Minibinder design against a DUF985 domain-containing protein

A protein surface that mixes charged side chains with small nonpolar ones poses an awkward chemical problem. Its charges need partners to make up for the water they lose on binding, while its nonpolar patches need close cover, and a binder has to supply both within a small area. The site considered here was of this kind, with arginine, histidine, threonine, proline and alanine spread over loops and a helical stretch. It belonged to a DUF985 domain-containing protein from Actinomycetes, and the sequence used may represent only one domain.

Target sequence: MNSHESDEQDGTATAEALAAHFSLTPLPREGGRFRRLWAGPPRADGRPEGTAIVMLLTASPDDYSALHRLPSDEIWHHYLGDPLHLLLLHPDGTATTPVLGPDVLGAGQHVQLTVPAGTWMGARVAPGGAWTLFGCTMAPGYTDAGYEHGDAEALARAHPRHAATIRELGR

The starting design was a helical minibinder of 64 residues: SYSEAELEFIAAFAEADKKDDGEALDALDEKAKGDPSLMAVYYLSISMSDAELERFGEEARRQL

Predicted starting complex, target first:
């Protein structure tokens, strides 16, 4: 058995075991699988004071966090598995490509990354990786009403350097 | 060290980016698809600041 094929089988089996362990379900529009593990008490406007989810992405071609924007800051937390590549398209028109992962001192990866409100964000498991288990927290908490799905062609036209990555993160 | 194909890609990408040439960037993106070595330099290039990418392109041209 060659090492590469065994690693892929082990990674896939581990990812599915994690999905089962956390009872993860598909996240509509955005993609990936998730479960909300905590929500704070409701505010006067009905939003939770905060929310926290666990989320899983794999190397499967359709398994990515599609470009979307939220009205509150969202903090991304690396928990287990391979690094996760993010694309952030900021309100001032600039773009950054941070990596969520454990190699803080060597590769400058982030174990915790704040995405400010109004930033378009998308993510995919790093090339060569099999899966990433991570968390997202928000305060005020997530609601479906706040979710804005990205128009990949419009965003690609606005960000030529990143157009290919934007289109790959379109849905 | 980068291969000749990688150096050509880096130089062309940096030039197209400096000119804000979306059509040239799209063509380079298509060229990189399915080629792991070109995809690696693509990811490096899009992660750089403008000044870093310009230097990256200049150094690639010097090696060609």
């Amino acid at each position: 058995m060659n090492s590469h094929e065994s690693d892929e089988q082990d990674g896939t089996a581990t990812a599915e075991a994690l999905a089962a362990h956390f009872s993860l379900t598909p996240l509509p529009r955005e993609g990936g699988r998730f479960r909300r593990l905590w929500a704070g008490p409701p505010r006067a406007d009905g939003r939770p004071e905060g929310t926290a989810i666990v989320m899983l992405l794999t190397a499967s071609p359709d398994d990515y966090s599609a470009l979307h924007r939220l009205p509150s800051d969202e903090i991304w937390h690396h928990y287990l598995g391979d690094p996760l590549h993010l694309l952030l398209l900021h309100p001032d028109g600039t773009a950054t490509t941070p990596v969520l992962g454990p190699d803080v001192l060597g590769a400058g990866q982030h174990v915790q990354l704040t995405v400010p409100a109004g930033t378009w964000m998308g993510a995919r498991v790093a090339p060569g990786g099999a899966w990433t288990l991570f968390g997202c927290t928000m305060a005020p908490g997530y609601t479906d009403a706040g979710y804005e799905h990205g128009d990949a062609e419009a965003l690609a036209r606005a960000h030529p350097r990143h157009a290919a990555t934007i289109r790959e993160l379109g849905r | 060290s980068y291969s000749e194909a990688e150096l050509e890609f880096i130089a062309a990408f940096a030039e197209a980016d400096k000119k804000d040439d979306g059509e040239a960037l799209d063509a380079l993106d298509e060229k990189a698809k399915g080629d792991p070595s070109l995809m690696a330099v693509y990811y490096l290039s899009i992660s750089m600041s403008d000044a870093e990418l310009e230097r990256f392109g200049e150094e690639a041209r010097r090696q060609l």

All structures and binding outcomes below were computed from modelled complexes, and none was measured. A script chose the swaps, and each candidate was built on and compared with the best design up to that point, called the parent. Swaps always refer to the binder, and every residue mentioned with a number above 64 belongs to the target.

In the starting model, target R161 formed salt bridges with binder D17 and D50, lay against F13 and hydrogen-bonded to the backbone of M48. Binder I46 rested on target T97, R161 and H162. Around these, L25 met target P160, D26 paired with R167, D29 lay against A164, Y42 hydrogen-bonded to T165 and Y43 covered P127.

Candidate 1. Y43L was combined with S49T. Y43, in helix 3, had rested against target P127, and the loop residue S49 had only grazed R161. For binding to the target, the pair was predicted to be detrimental. L43 still reached P127 and T49 still grazed R161, but a hydrogen bond from Y42 to T165 was lost, as was the one from the I46 backbone to H162. A flat aromatic ring often sits well on proline, and leucine may have seated helix 3 differently, although the effects of the two swaps could not be separated.

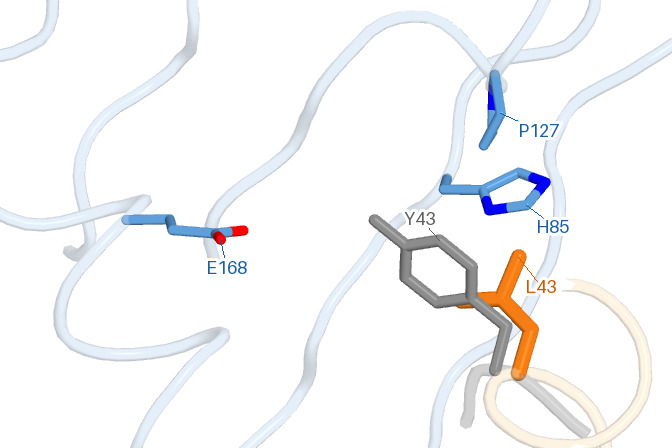
Y43L near target H85, P127 and E168, with the old side chain in gray, the new one in orange and target residues in blue. In every panel, a dashed line is a polar contact in that particular model; the description keeps to bonds found in a majority of the models.

Candidate 2. D17L and I46T were made together. D17, in helix 1, had formed a salt bridge with target R161, while I46, in helix 3, had lain against T97, R161 and H162 and bonded to H162 through its backbone. Introduced into the parent, these swaps produced a large predicted loss in binding. The model could not place the binder reliably, so no new contacts could be read. Leucine removed a counter-charge for the arginine and threonine made a nonpolar contact smaller and more polar, and either could have been responsible.

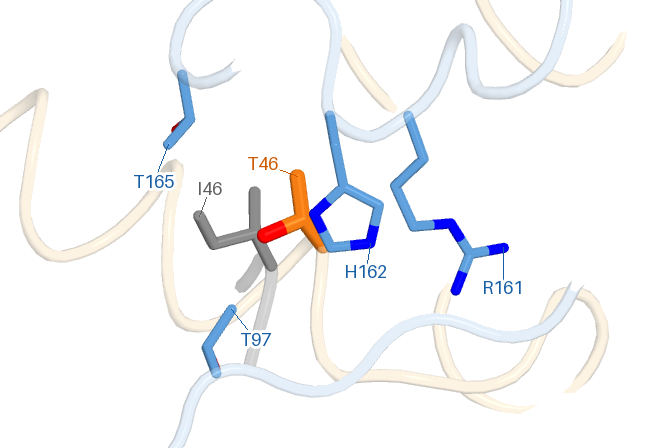
I46T with target T97, R161, H162 and T165.

Candidate 3. This candidate carried Y42S and S49A. Y42, in helix 3, had hydrogen-bonded to both the side chain and the backbone of target T165, and S49 had been at the edge of R161. The predicted call was sharply reduced binding. No dependable bound arrangement emerged. Serine keeps a hydroxyl but holds it much closer to the backbone than tyrosine does, so it probably could not span the gap to T165. A contribution from S49A could not be excluded.

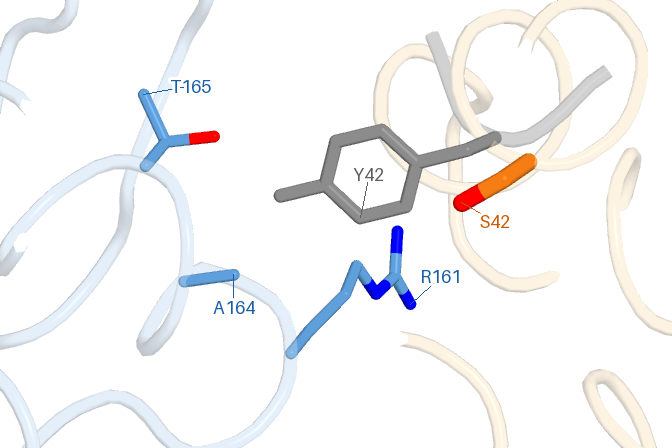
Y42S with target R161, A164 and T165.

Candidate 4. Y43A alone replaced the ring that had covered target P127. The variant behaved as a compromised binder in the prediction. A43 made no lasting contact with the target, Y42 lost a hydrogen bond to T165, and I46 no longer lay against H162. Since this swap came alone, it suggested that the tyrosine both covered the proline and helped hold its helix 3 neighbours in position.

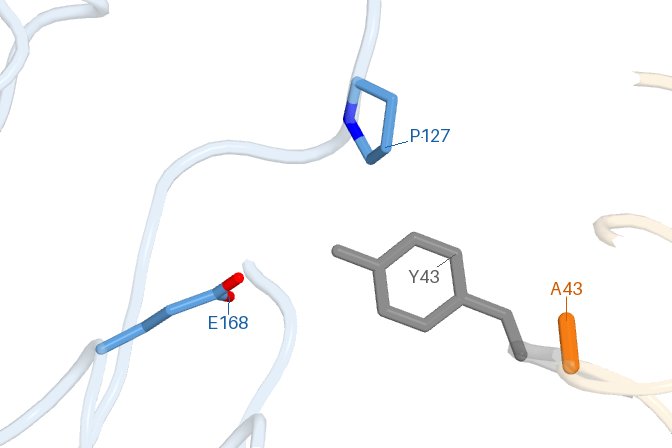
Y43A with target P127 and E168.

Candidate 5. L25W was paired with I46S. L25, in helix 2, had sat against target P160, and I46 against T97, R161 and H162. Edited in this way, the binder was expected to bind less strongly. Its position on the target was too uncertain to assign contacts. Tryptophan may have been too bulky beside P160, or serine too small and polar to stand in for isoleucine.

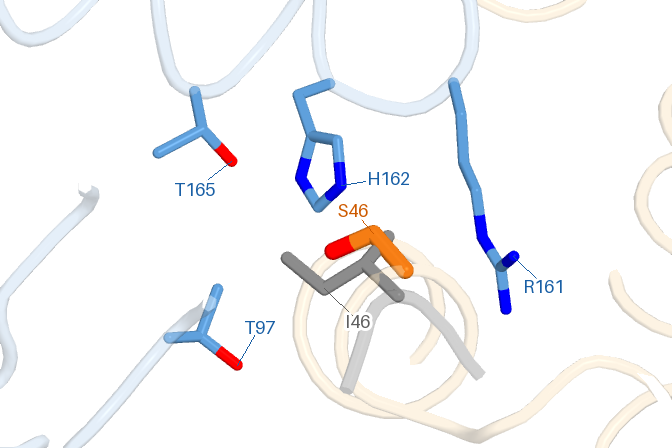
I46S with target T97, R161, H162 and T165.

Candidate 6. D20Q changed a loop residue that had only brushed target P160. For binding to the target, the swap was predicted to be beneficial. Q20 also just brushed P160, and the hydrogen bond from the I46 backbone to H162 disappeared, so the contacts did not explain the gain. One possibility was that a neutral amide was easier than a carboxylate to accommodate near the proline and the binder's own acidic residues. D20Q was carried forward in the new parent.

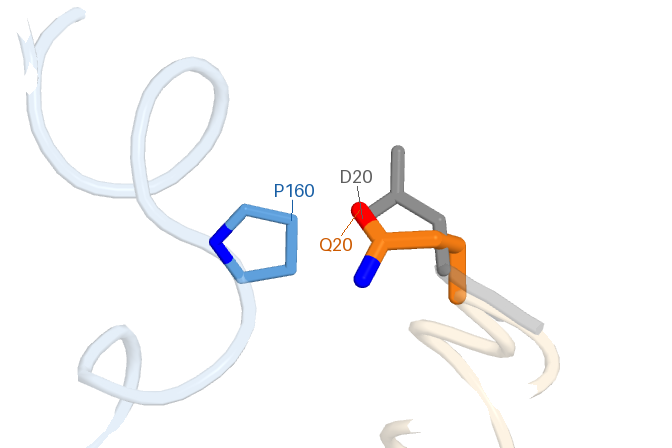
D20Q with target P160.

Candidate 7. S1G altered the binder's first residue, which had no persistent contact with the target. Introduced into the parent, it produced a computed loss in binding. G1 was equally uninvolved, yet Y43 lost its contact with target P127. Nothing in the contacts linked the chain end to that change, and the result remained unexplained.

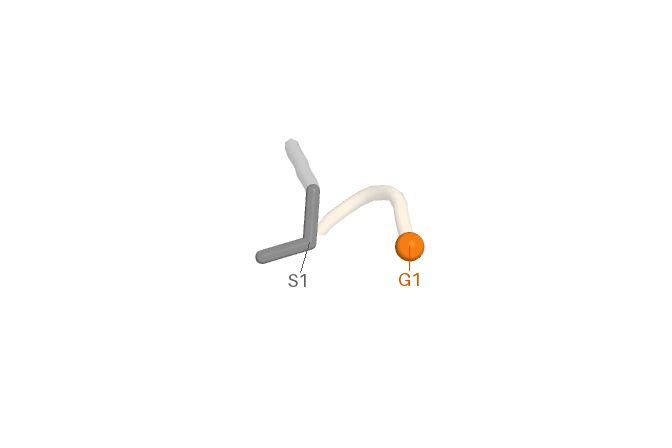
S1G, with no target residue close enough to be drawn.

Candidate 8. Y43V came with L53A. Y43 had covered target P127, and L53, in helix 4, had touched R161 only lightly. The prediction called for greatly reduced binding. V43 had no stable target contact, while A53 remained marginally in touch with R161. Q20 settled against P160, but the Y42 hydrogen bond to T165 and the I46 contact with H162 were lost. This echoed Y43A and suggested that a short side chain could not reach P127, though shortening L53 may have added to the damage.

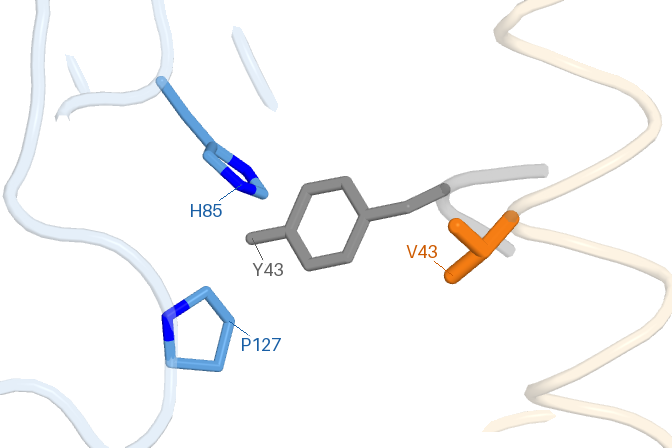
Y43V with target H85 and P127.

Candidate 9. I46Q and D50Y were introduced together. In this parent I46 had lain against target R161 and H162, and D50, in helix 4, had formed a salt bridge with R161. The variant was modelled as a weaker binder than the parent. Q46 kept the H162 contact and hydrogen-bonded with R161, whereas Y50 only skimmed G93 and R161. Binder K33 gained a salt bridge to target E168 and Q20 closed onto P160, but Y42 lost its bond to T165 and Y43 left P127. The new contacts apparently did not repay the loss of the D50 charge pair and the helix 3 contacts.

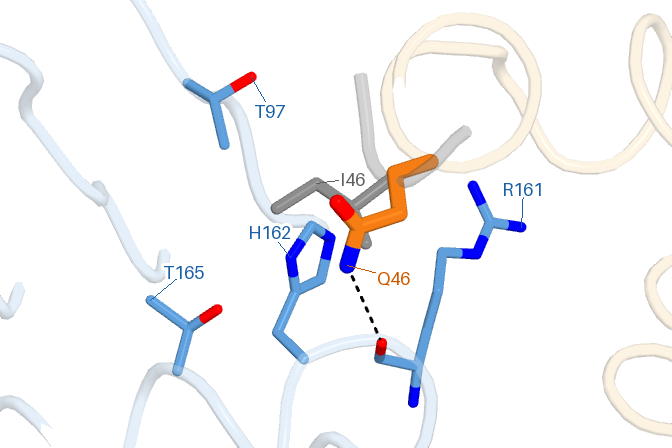
I46Q with target T97, R161, H162 and T165.

Candidate 10. L25M was combined with D50E. L25 had rested on target P160, and D50 had paired with R161. With these swaps, the binder was expected to bind much less strongly. M25 reached both P160 and R161, and Q20 lay against P160, but E50 made no salt bridge despite keeping the negative charge. Helix 3 also lost the contacts of Y42 with T165, Y43 with P127 and I46 with H162. The longer glutamate may have put its carboxylate in the wrong place, or methionine may have crowded the arginine.

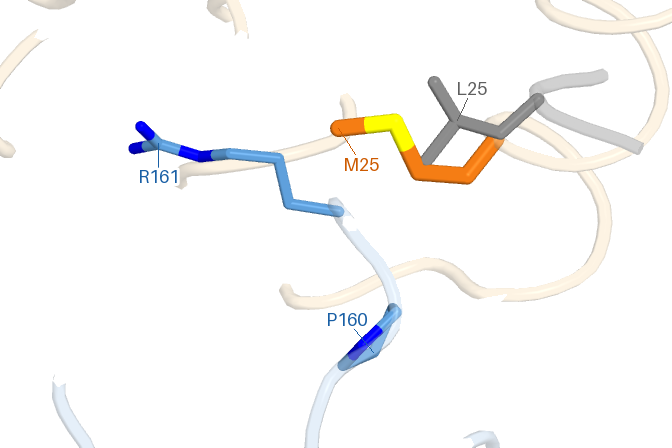
L25M with target P160 and R161.

Candidate 11. D29A was made alongside S49T. D29, in helix 2, had lain against target A164, and S49 had grazed R161. For binding to the target, the combination was predicted to be strongly beneficial. A29 touched A164 only lightly, T49 stayed at the fringe of R161, and the I46 backbone regained its hydrogen bond to H162. Alanine may have avoided the cost of holding a carboxylate against a nonpolar methyl group, and it also favors helix more than aspartate does. Neither swap was tested alone, however, and S49T had earlier been part of a losing pair, so the credit stayed shared. Both joined D20Q in the new parent.

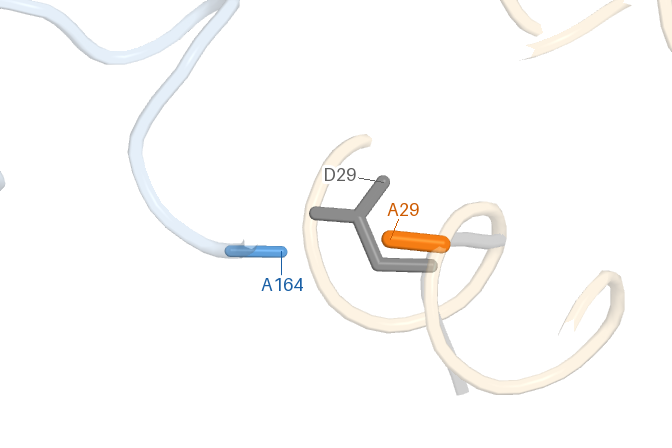
D29A with target A164.

Candidate 12. L25Q replaced the leucine that had sat against target P160. Introduced into the parent, it produced a large predicted loss in binding. Q25 made only glancing contact with P160 and R161, and the rest of the interface was retained. The proline ring offers no hydrogen-bonding partner to an amide, so the likely cause was the loss of snug nonpolar cover.

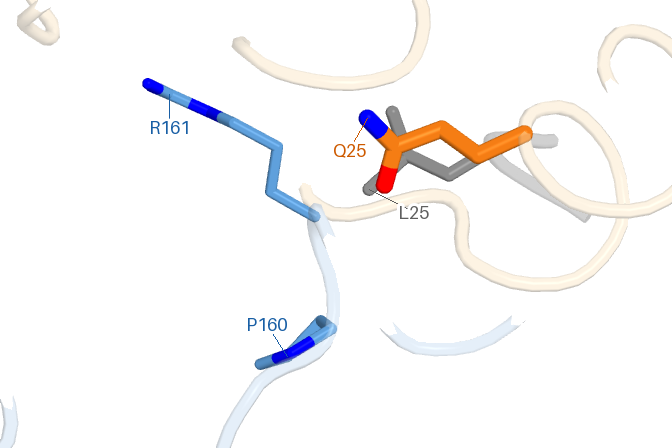
L25Q with target P160 and R161.

Candidate 13. M39R changed a helix 3 residue that had made no regular contact with the target. The predicted call was essentially no effect on binding. R39 did not engage the target either, which probably explained why the added charge was tolerated. The I46 backbone bond to target H162 dropped out again, a sign that this bond alone was a poor guide to the outcome. The swap was not kept.

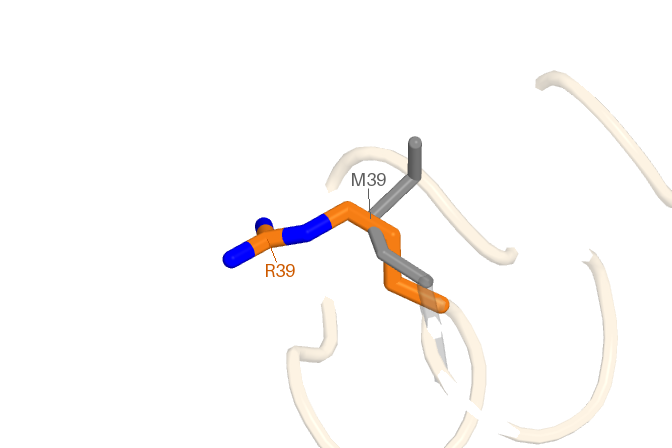
M39R, with no target residue near enough to be drawn.

Candidate 14. D26K and T49E each changed a charge. D26, in helix 2, had formed a salt bridge with target R167, and T49 had been in slight contact with R161. The variant behaved as a severely compromised binder in the calculation. K26 had no lasting target contact, and E49 merely brushed R161 without pairing with it. Replacing an acid with a base near R167 was the more obvious explanation, since it removed an attraction and could add repulsion, but T49E may also have contributed.

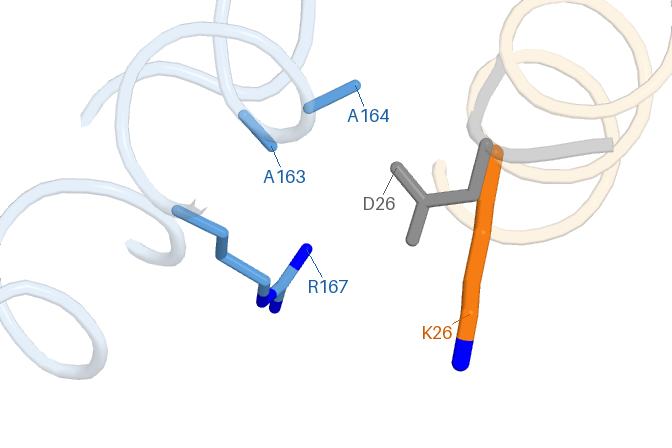
D26K with target A163, A164 and R167.

Candidate 15. I46V shortened by one carbon the side chain that had lain against target R161 and H162, at the position whose backbone had bonded to H162. So edited, the binder was expected to bind less strongly. V46 kept the R161 contact but lost both kinds of interaction with H162. Valine is nonpolar and branched like isoleucine, so the missing reach was the likely reason.

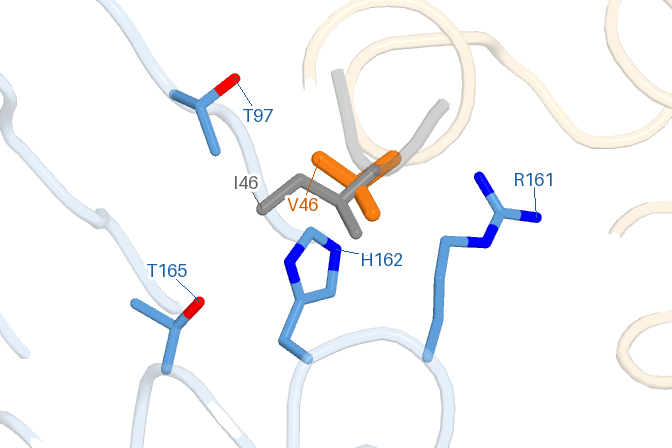
I46V with target T97, R161, H162 and T165.

Candidate 16. E6Q removed a charge from a helix 1 position with no sustained target contact. For binding to the target, it was predicted to be about neutral. Q6 likewise stayed out of the interface and the other contacts were unchanged, which suggested that this charge mattered little. The parent was retained.

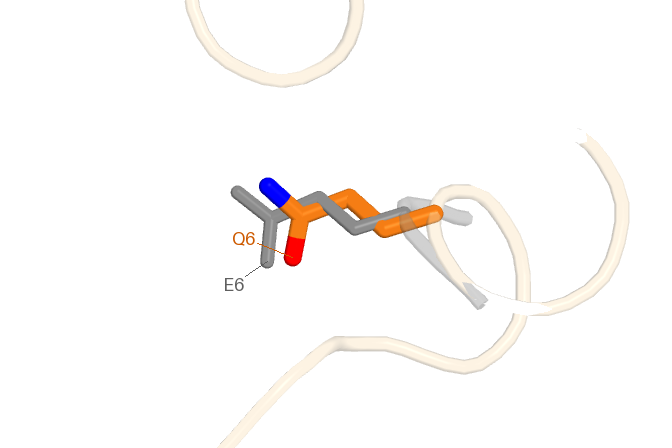
E6Q, with no target residue within drawing range.

Candidate 17. D17E lengthened the acid that had both lain against target R161 and formed a salt bridge with it. Introduced into the parent, the swap produced a large computed loss in binding. E17 kept both interactions, so the contacts did not account for the drop. The extra methylene may have strained the geometry of the pair or added flexibility that was costly to fix in place.

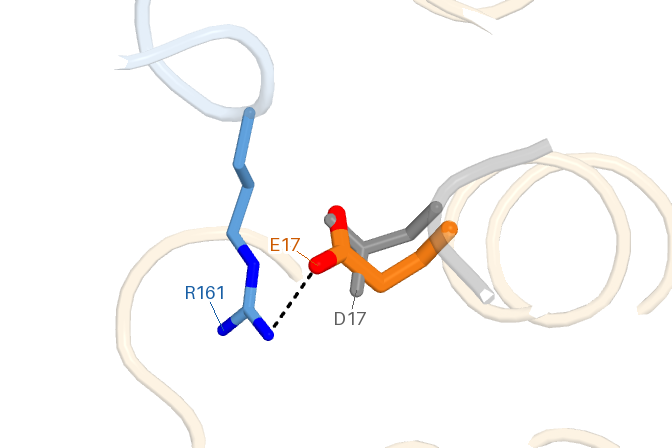
D17E with target R161.

Candidate 18. D17Q was paired with Y42T. D17 had been a charge partner for target R161, and Y42 had hydrogen-bonded to T165. The prediction was for markedly reduced binding. The model found no trustworthy placement for the binder. Glutamine lacks the charge of aspartate and threonine lacks the reach of tyrosine, and either might have sufficed. The result agreed with the earlier candidates that changed these positions.

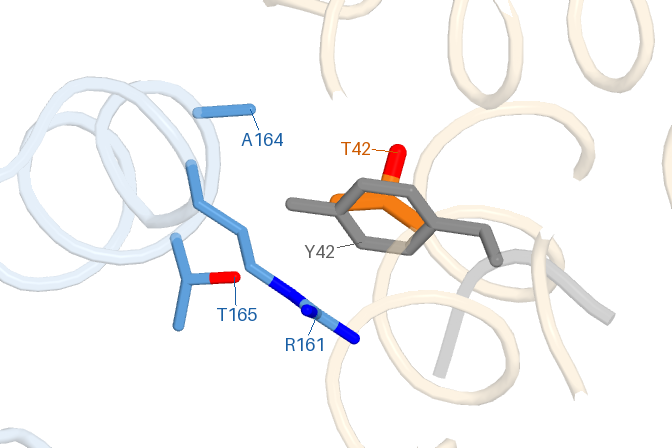
Y42T with target R161, A164 and T165.

Candidate 19. L25M was combined with I46F. L25 had covered target P160, and I46 had fitted against R161 and H162, with a backbone bond to H162. The variant was modelled as a much poorer binder than the parent. Its binding mode was unresolved, leaving no contacts to interpret. Both new side chains were nonpolar, so shape was the likelier problem. Phenylalanine may have been too large for the space, although L25M had already appeared in another losing pair.

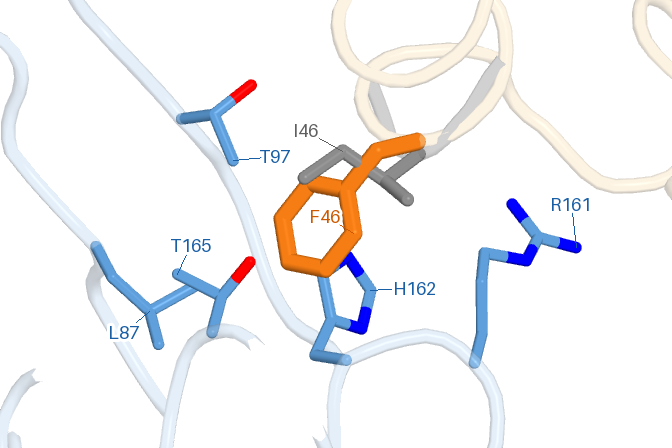
I46F, with the variant laid onto the earlier design's pose, near target L87, T97, R161, H162 and T165.

The best design overall was candidate 11, which carried D20Q, D29A and S49T. It was predicted to bind far better than the starting design, and its interface was modelled with confidence.

Final sequence: SYSEAELEFIAAFAEADKKQDGEALDALAEKAKGDPSLMAVYYLSISMTDAELERFGEEARRQL

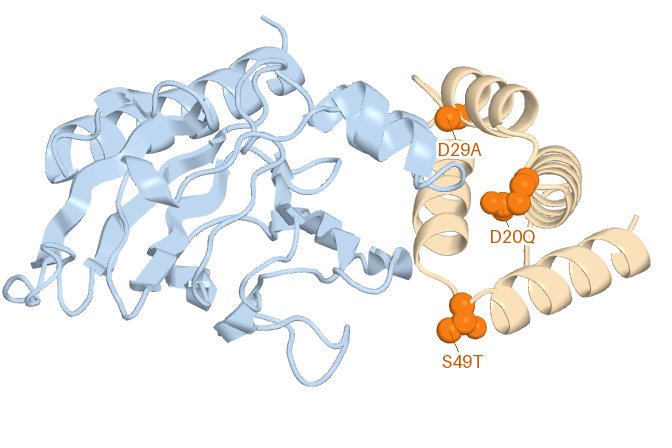
The whole final complex, with the target in pale blue, the binder in pale orange and the side chains that differ from the start as orange spheres.

Taken together, the predictions favored a binder that surrounded target R161, with aspartates at 17 and 50, F13 and I46 alongside, and the M48 backbone as a hydrogen-bond partner. Charge alone was not enough, since glutamate fared badly at 17 and, in a paired swap, at 50. Position 46 favored isoleucine, long enough to reach target H162, and position 25 favored leucine over P160. The models also preferred tyrosine at 42 to reach target T165, tyrosine at 43 to cover P127, and an acid at 26 opposite R167, although the evidence for 42 and 26 came only from paired swaps.

The predicted gains came from the rim, with glutamine at 20 and the combination of alanine at 29 with threonine at 49, while the swaps at 6 and 39 made little difference. The changes to avoid, on these predictions, were shortening the helix 3 side chains that met the target, putting a polar residue against P160 at position 25, and removing, reversing or lengthening the acids that faced the target's arginines.